# Side-chain replacements in a nanobody against the ribonuclease P protein

The target was the protein component of ribonuclease P from Actinomycetota, part of the enzyme that trims the 5′ leader from precursor tRNA.

Target sequence: MRKEARITSGKDYKDVYLNGKSAANKYLVVYFLKKRERGLRLGISISRKVGSAVIRNRIKRLLREAFRHNEAEIKQGYDIVFIVRQPIKGKSFHEVEKAFIDILLRVGLIEKRDETTSDSID

Starting nanobody: EVKLVESGGGLVQPGGSLRLSCAASGFIFSISIEGWYRQTPGKQRDLVADIGTLGFTYYGDSVKGRFTISRDNTKNTVYLQMNSLKPEDTAVYYCAALDVLGGIREYWGQGTQVTVSS

The site centred on target strands carrying Lys21 to Ala24, Val29, Tyr31, Phe32, Ser45 and Ile83. Helices contributed Lys14, Tyr17, Leu18, Arg106 and Val107, while loop residues included Asn25, Lys26 and Arg85.

All structures were predicted, and each outcome came from comparing computed interfaces, not from measurement. Each variant was made from the baseline, the best design at that point. Replaced residues belong to the nanobody and their contact partners to the target. Numbering runs sequentially along each chain, not by an antibody scheme.

## D50W and I104Y

Asp50 in CDR2 formed a salt bridge with target Arg85, and Ile104 in CDR3 lay against Tyr17, Ser45 and Ile83. Making both aromatic gave a poorer predicted binder. The variant could not be placed reliably on the target, so contacts offered no explanation, and neither replacement could be singled out.

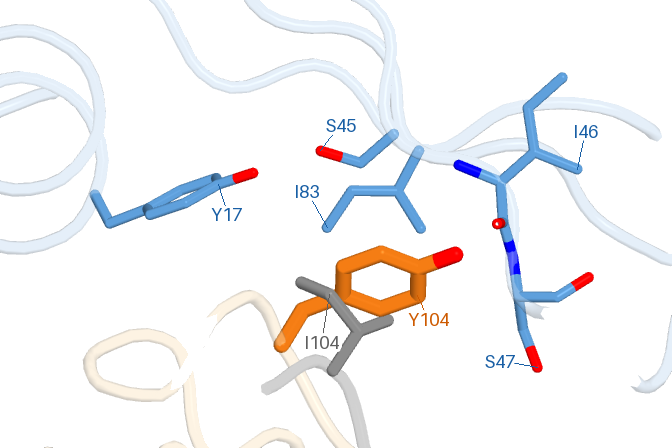
I104Y near target Tyr17, Ser45 and Ile83, with the old side chain gray, the new one orange and target residues blue. Here and below, any dashes link polar atoms that lie close in one sampled model; the text counts only contacts that most of the models share.

## S32R and Y58H

Ser32 in CDR1 grazed target Tyr31, while Tyr58 in CDR2 rested on Asn25 and Lys26. This pair also made a poorer predicted binder than the baseline. Its position on the target was uncertain, leaving the cause open.

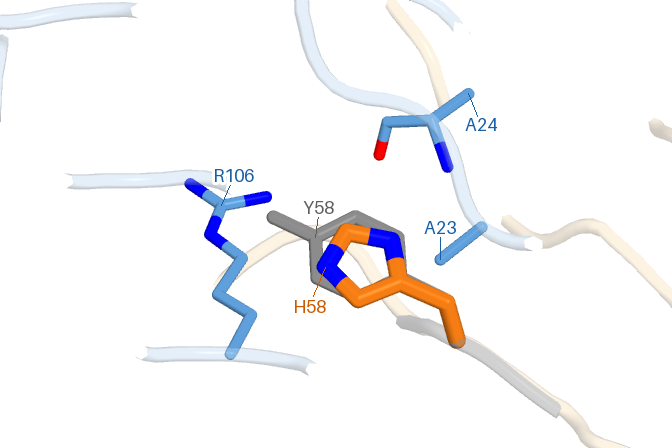
Y58H near target Ala23, Ala24 and Arg106, with the old binder laid onto the new pose.

## Y58S

Here Tyr58 alone was replaced, removing the ring that met target Asn25 and Lys26. Predicted binding was about unchanged. Serine only brushed Ala24 and Arg106, which suggested that the ring's loop contacts contributed little.

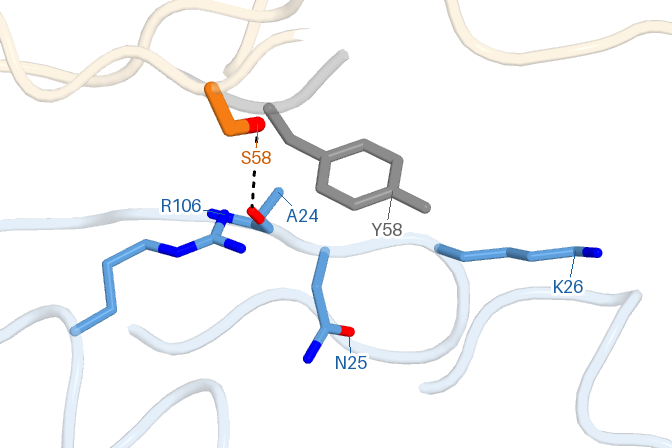
Y58S with target Ala24, Asn25, Lys26 and Arg106.

## I104Q

Glutamine put an amide where Ile104 had touched target Tyr17, Ser45 and Ile83. The result was a comparable predicted binder, and it was not kept. Gln104 stayed against Ile83 and hydrogen-bonded to Tyr17 and Ser45. With hydroxyls beside a hydrophobic side chain, this patch apparently suited either chemistry.

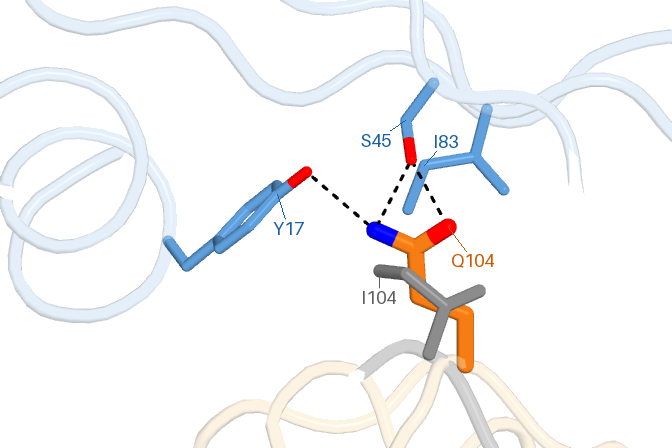
I104Q with target Tyr17, Ser45 and Ile83.

## T53A

Thr53 in CDR2 hydrogen-bonded to target Ser22 through both its backbone and its hydroxyl. The alanine variant was neither a better nor a poorer predicted binder, so the starting design remained the baseline. Only backbone bonding survived, implying that the hydroxyl was dispensable.

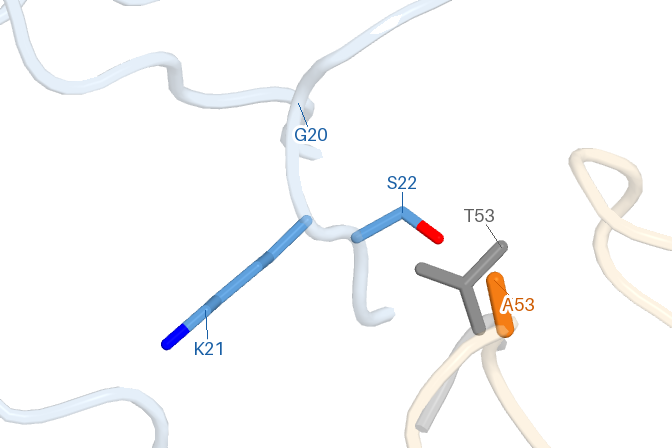
T53A beside target Gly20, Lys21 and Ser22.

## V100P

Val100 in CDR3 sat against target Tyr17, Tyr31 and Ile83. Proline made a far better predicted binder, which became the baseline. It kept both tyrosines but no longer reached Ile83, and nanobody Ile104 lost touch with Tyr17, so added contacts did not explain the gain. Proline stacks well on aromatic rings and restricts the backbone, and it may have held CDR3 in a favorable shape.

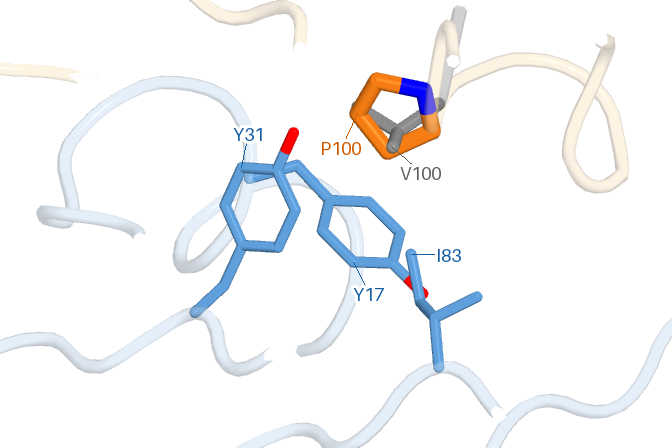
V100P with target Tyr17, Tyr31 and Ile83.

## L98Y

In this baseline, Leu98 in CDR3 leaned on target Ile83. With tyrosine there, the nanobody was a far poorer predicted binder. Tyr98 left Ile83 to lie against Arg85 and hydrogen-bond to it. The larger ring probably fitted badly where leucine had made a compact hydrophobic contact.

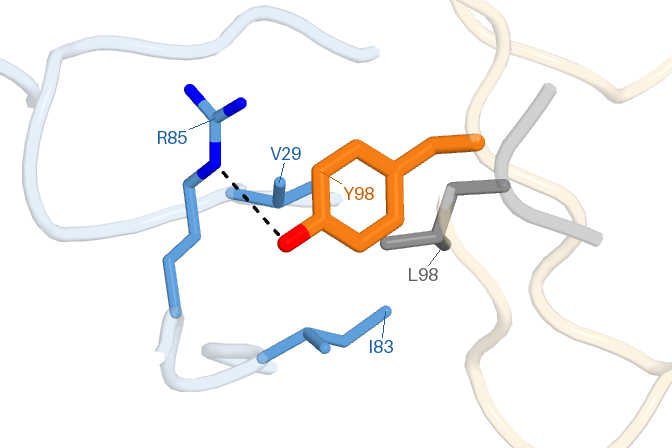
L98Y with target Val29, Ile83 and Arg85.

## I33V

Ile33 in CDR1 touched target Val29 and Tyr31. Shortening it by a carbon left an equivalent predicted binder, and isoleucine stayed. Val33 retained Tyr31, and losing Val29 seemed to cost little.

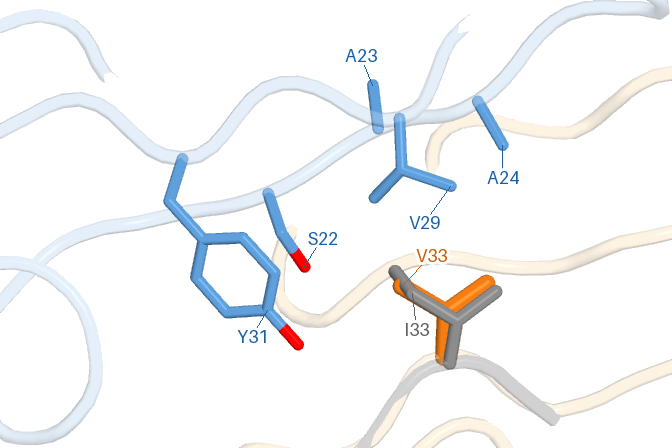
I33V with target Ser22 to Ala24, Val29 and Tyr31.

## T53L

Leucine replaced the threonine whose backbone and hydroxyl bonded to target Ser22. This was a much poorer predicted binder. The hydroxyl bonds and a backbone-to-backbone bond disappeared, although some backbone bonding remained, and nanobody Ile33 lost Tyr31. Since alanine had been tolerated without a hydroxyl, bulk close to the target strand was the likelier problem.

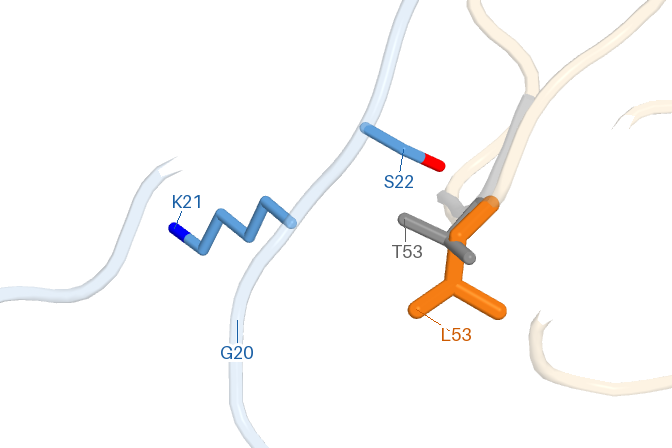
T53L beside target Gly20, Lys21 and Ser22.

## L54G

Leu54 in CDR2 lay along target Lys21. Removing its side chain produced a better predicted binder, and Gly54 joined Pro100 in the baseline. Glycine made no persistent target contact, and nanobody Ile33 lost Tyr31, so the contacts did not account for the benefit. Glycine's wider range of backbone angles may have let the loop settle more comfortably.

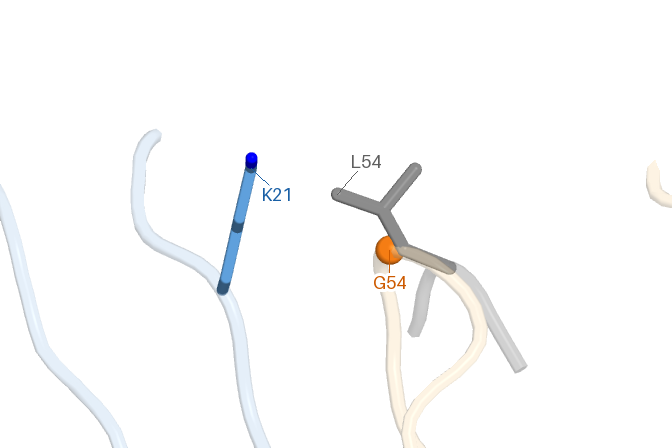
L54G beside target Lys21.

## I33V on the Gly54 baseline

Ile33 now met target Ser22, Ala23 and Val29. Valine made no appreciable difference to predicted binding and was not adopted. It touched Tyr31 instead, apparently an even exchange for a small aliphatic side chain.

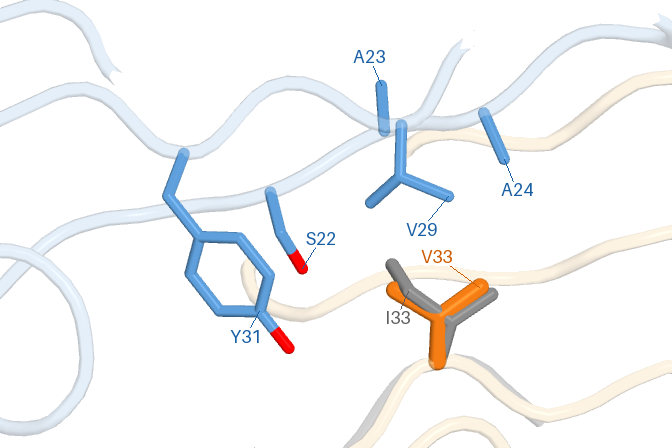
I33V near target Ser22, Ala23, Val29 and Tyr31.

## F56Y and P100V

Phe56 in CDR2 nestled among target Lys21, Ala23, Phe32 and Val107, while Pro100 faced Tyr17 and Tyr31. Together, the replacements yielded a poorer predicted binder. Both new side chains kept the same partners. The earlier comparison at position 100 made the loss of proline the likely cause, although the added hydroxyl at 56 was not assessed separately.

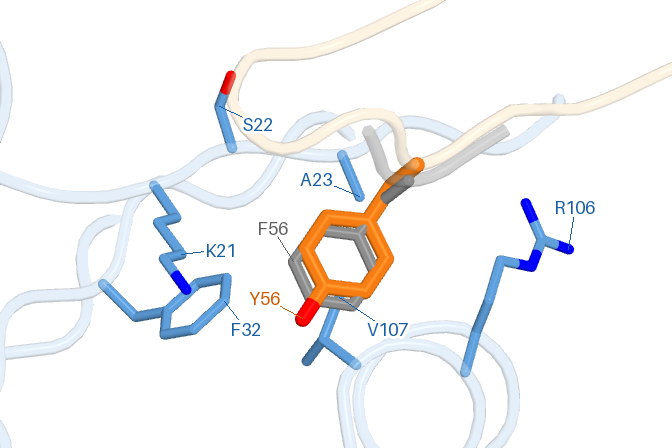
F56Y among target Lys21, Ala23, Phe32 and Val107.

## E34M and D50F

Glu34 in CDR1 had no lasting target contact, whereas Asp50 touched Ala24 and paired with Arg85. Exchanging both acids for hydrophobic residues gave a better predicted binder, and both replacements were carried forward. Phe50 lay against Ala24 and Arg85, while Met34 still lacked a steady partner. An aromatic face can interact favorably with arginine, which may have offset the lost salt bridge, but an indirect effect of Met34 could not be excluded.

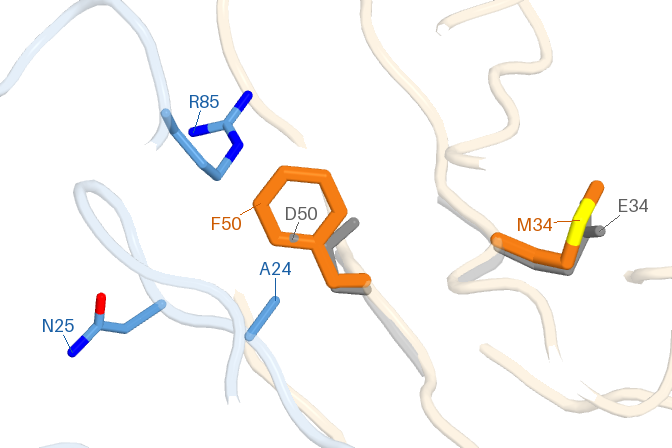
D50F and E34M with target Ala24, Asn25 and Arg85.

## I33Y

In the updated baseline, Ile33 contacted target Ser22, Ala23, Val29 and Tyr31. Tyrosine turned the design into a far poorer predicted binder. It kept Val29 but otherwise shifted to Ala24 and Arg85, hydrogen-bonding to the arginine. The ring was probably too large for a space that accepted isoleucine or valine.

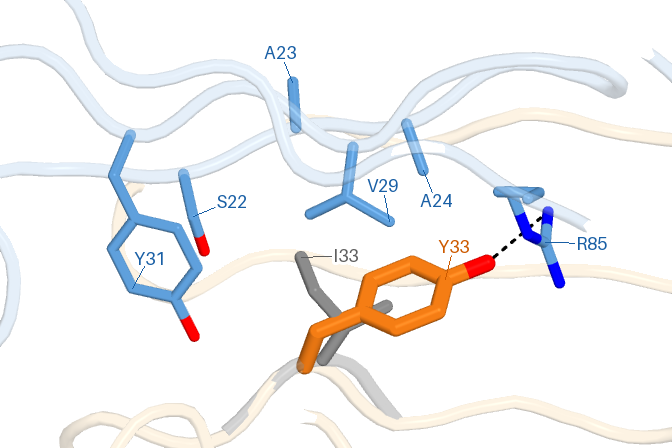
I33Y with target Ser22 to Ala24, Val29, Tyr31 and Arg85.

## I33V on the Met34 and Phe50 baseline

The same isoleucine, set among target Ser22, Ala23, Val29 and Tyr31, was trimmed to valine. The variant was about as good a predicted binder as the baseline, which stood. Val33 touched only Tyr31, suggesting that this position tolerated lost contacts more readily than extra bulk.

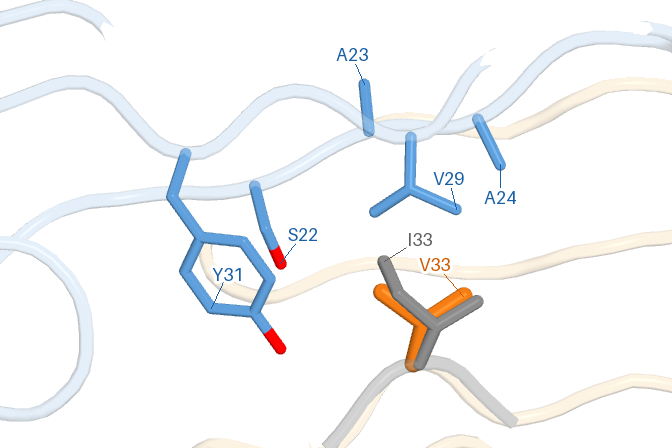
I33V alongside target Ser22, Ala23, Val29 and Tyr31.

## F50M and T53E

Phe50 rested on target Ala24 and Arg85, and Thr53 was bonded to Ser22. Replacing both made a poorer predicted binder. The nanobody sat differently, with Met50 against Lys14 and Leu18, and Glu53 touching Ser47 and bonding through its backbone to Ser45. A long side chain at 53 may again have disturbed the pairing with Ser22, but the two effects could not be separated.

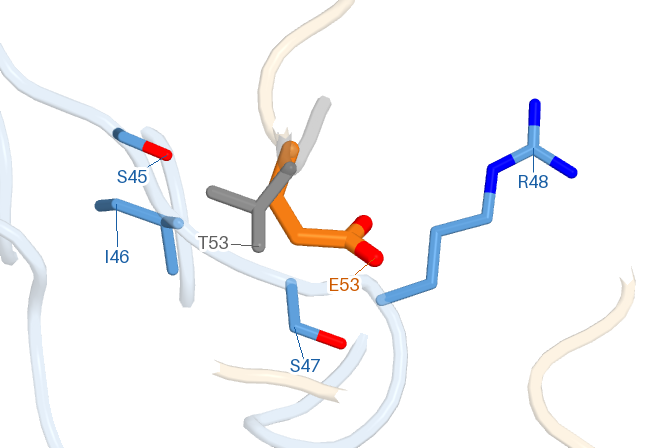
T53E near target Ser45 to Arg48, with the old binder laid onto the new pose.

## The best design and what the target wants

The best design carried E34M, D50F, L54G and V100P. It was a far better predicted binder than the starting nanobody, with a confidently modelled interface.

Final nanobody: EVKLVESGGGLVQPGGSLRLSCAASGFIFSISIMGWYRQTPGKQRDLVAFIGTGGFTYYGDSVKGRFTISRDNTKNTVYLQMNSLKPEDTAVYYCAALDPLGGIREYWGQGTQVTVSS

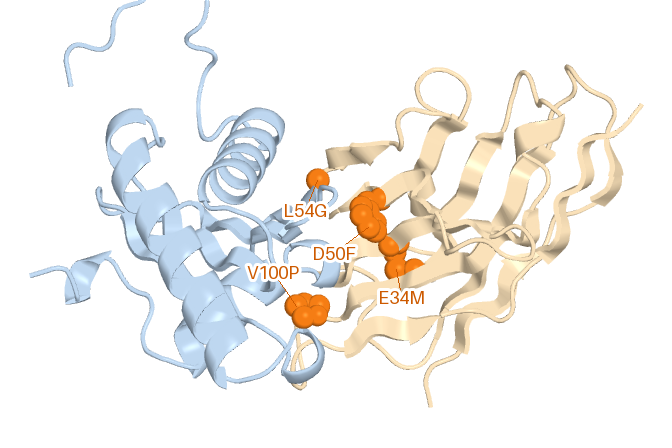
The final complex, with the target pale blue, the nanobody pale orange and side chains that differ from the start as orange spheres.

The predictions favor compact hydrophobic side chains over the target's strands: isoleucine or valine at nanobody position 33, near target Val29 and Tyr31, and leucine at 98, against Ile83. They favor proline at 100, facing Tyr17 and Tyr31, glycine at 54, and a small residue at 53 that preserves backbone bonding to Ser22. Phe50, against Ala24 and Arg85, is supported only jointly with Met34. Positions 58 and 104 appear more permissive, having accepted serine and glutamine respectively.

The modelled interface also rested on nanobody Ile31 against target Leu18 and Tyr31, framework Tyr37 bonded to Arg85, Phe56 against Lys21, Ala23, Phe32 and Val107, and Leu101 against Tyr17, although none was varied alone. The predictions most clearly disfavor added bulk at 33, 53 and 98, even where a tyrosine at 33 or 98 gained a hydrogen bond to target Arg85.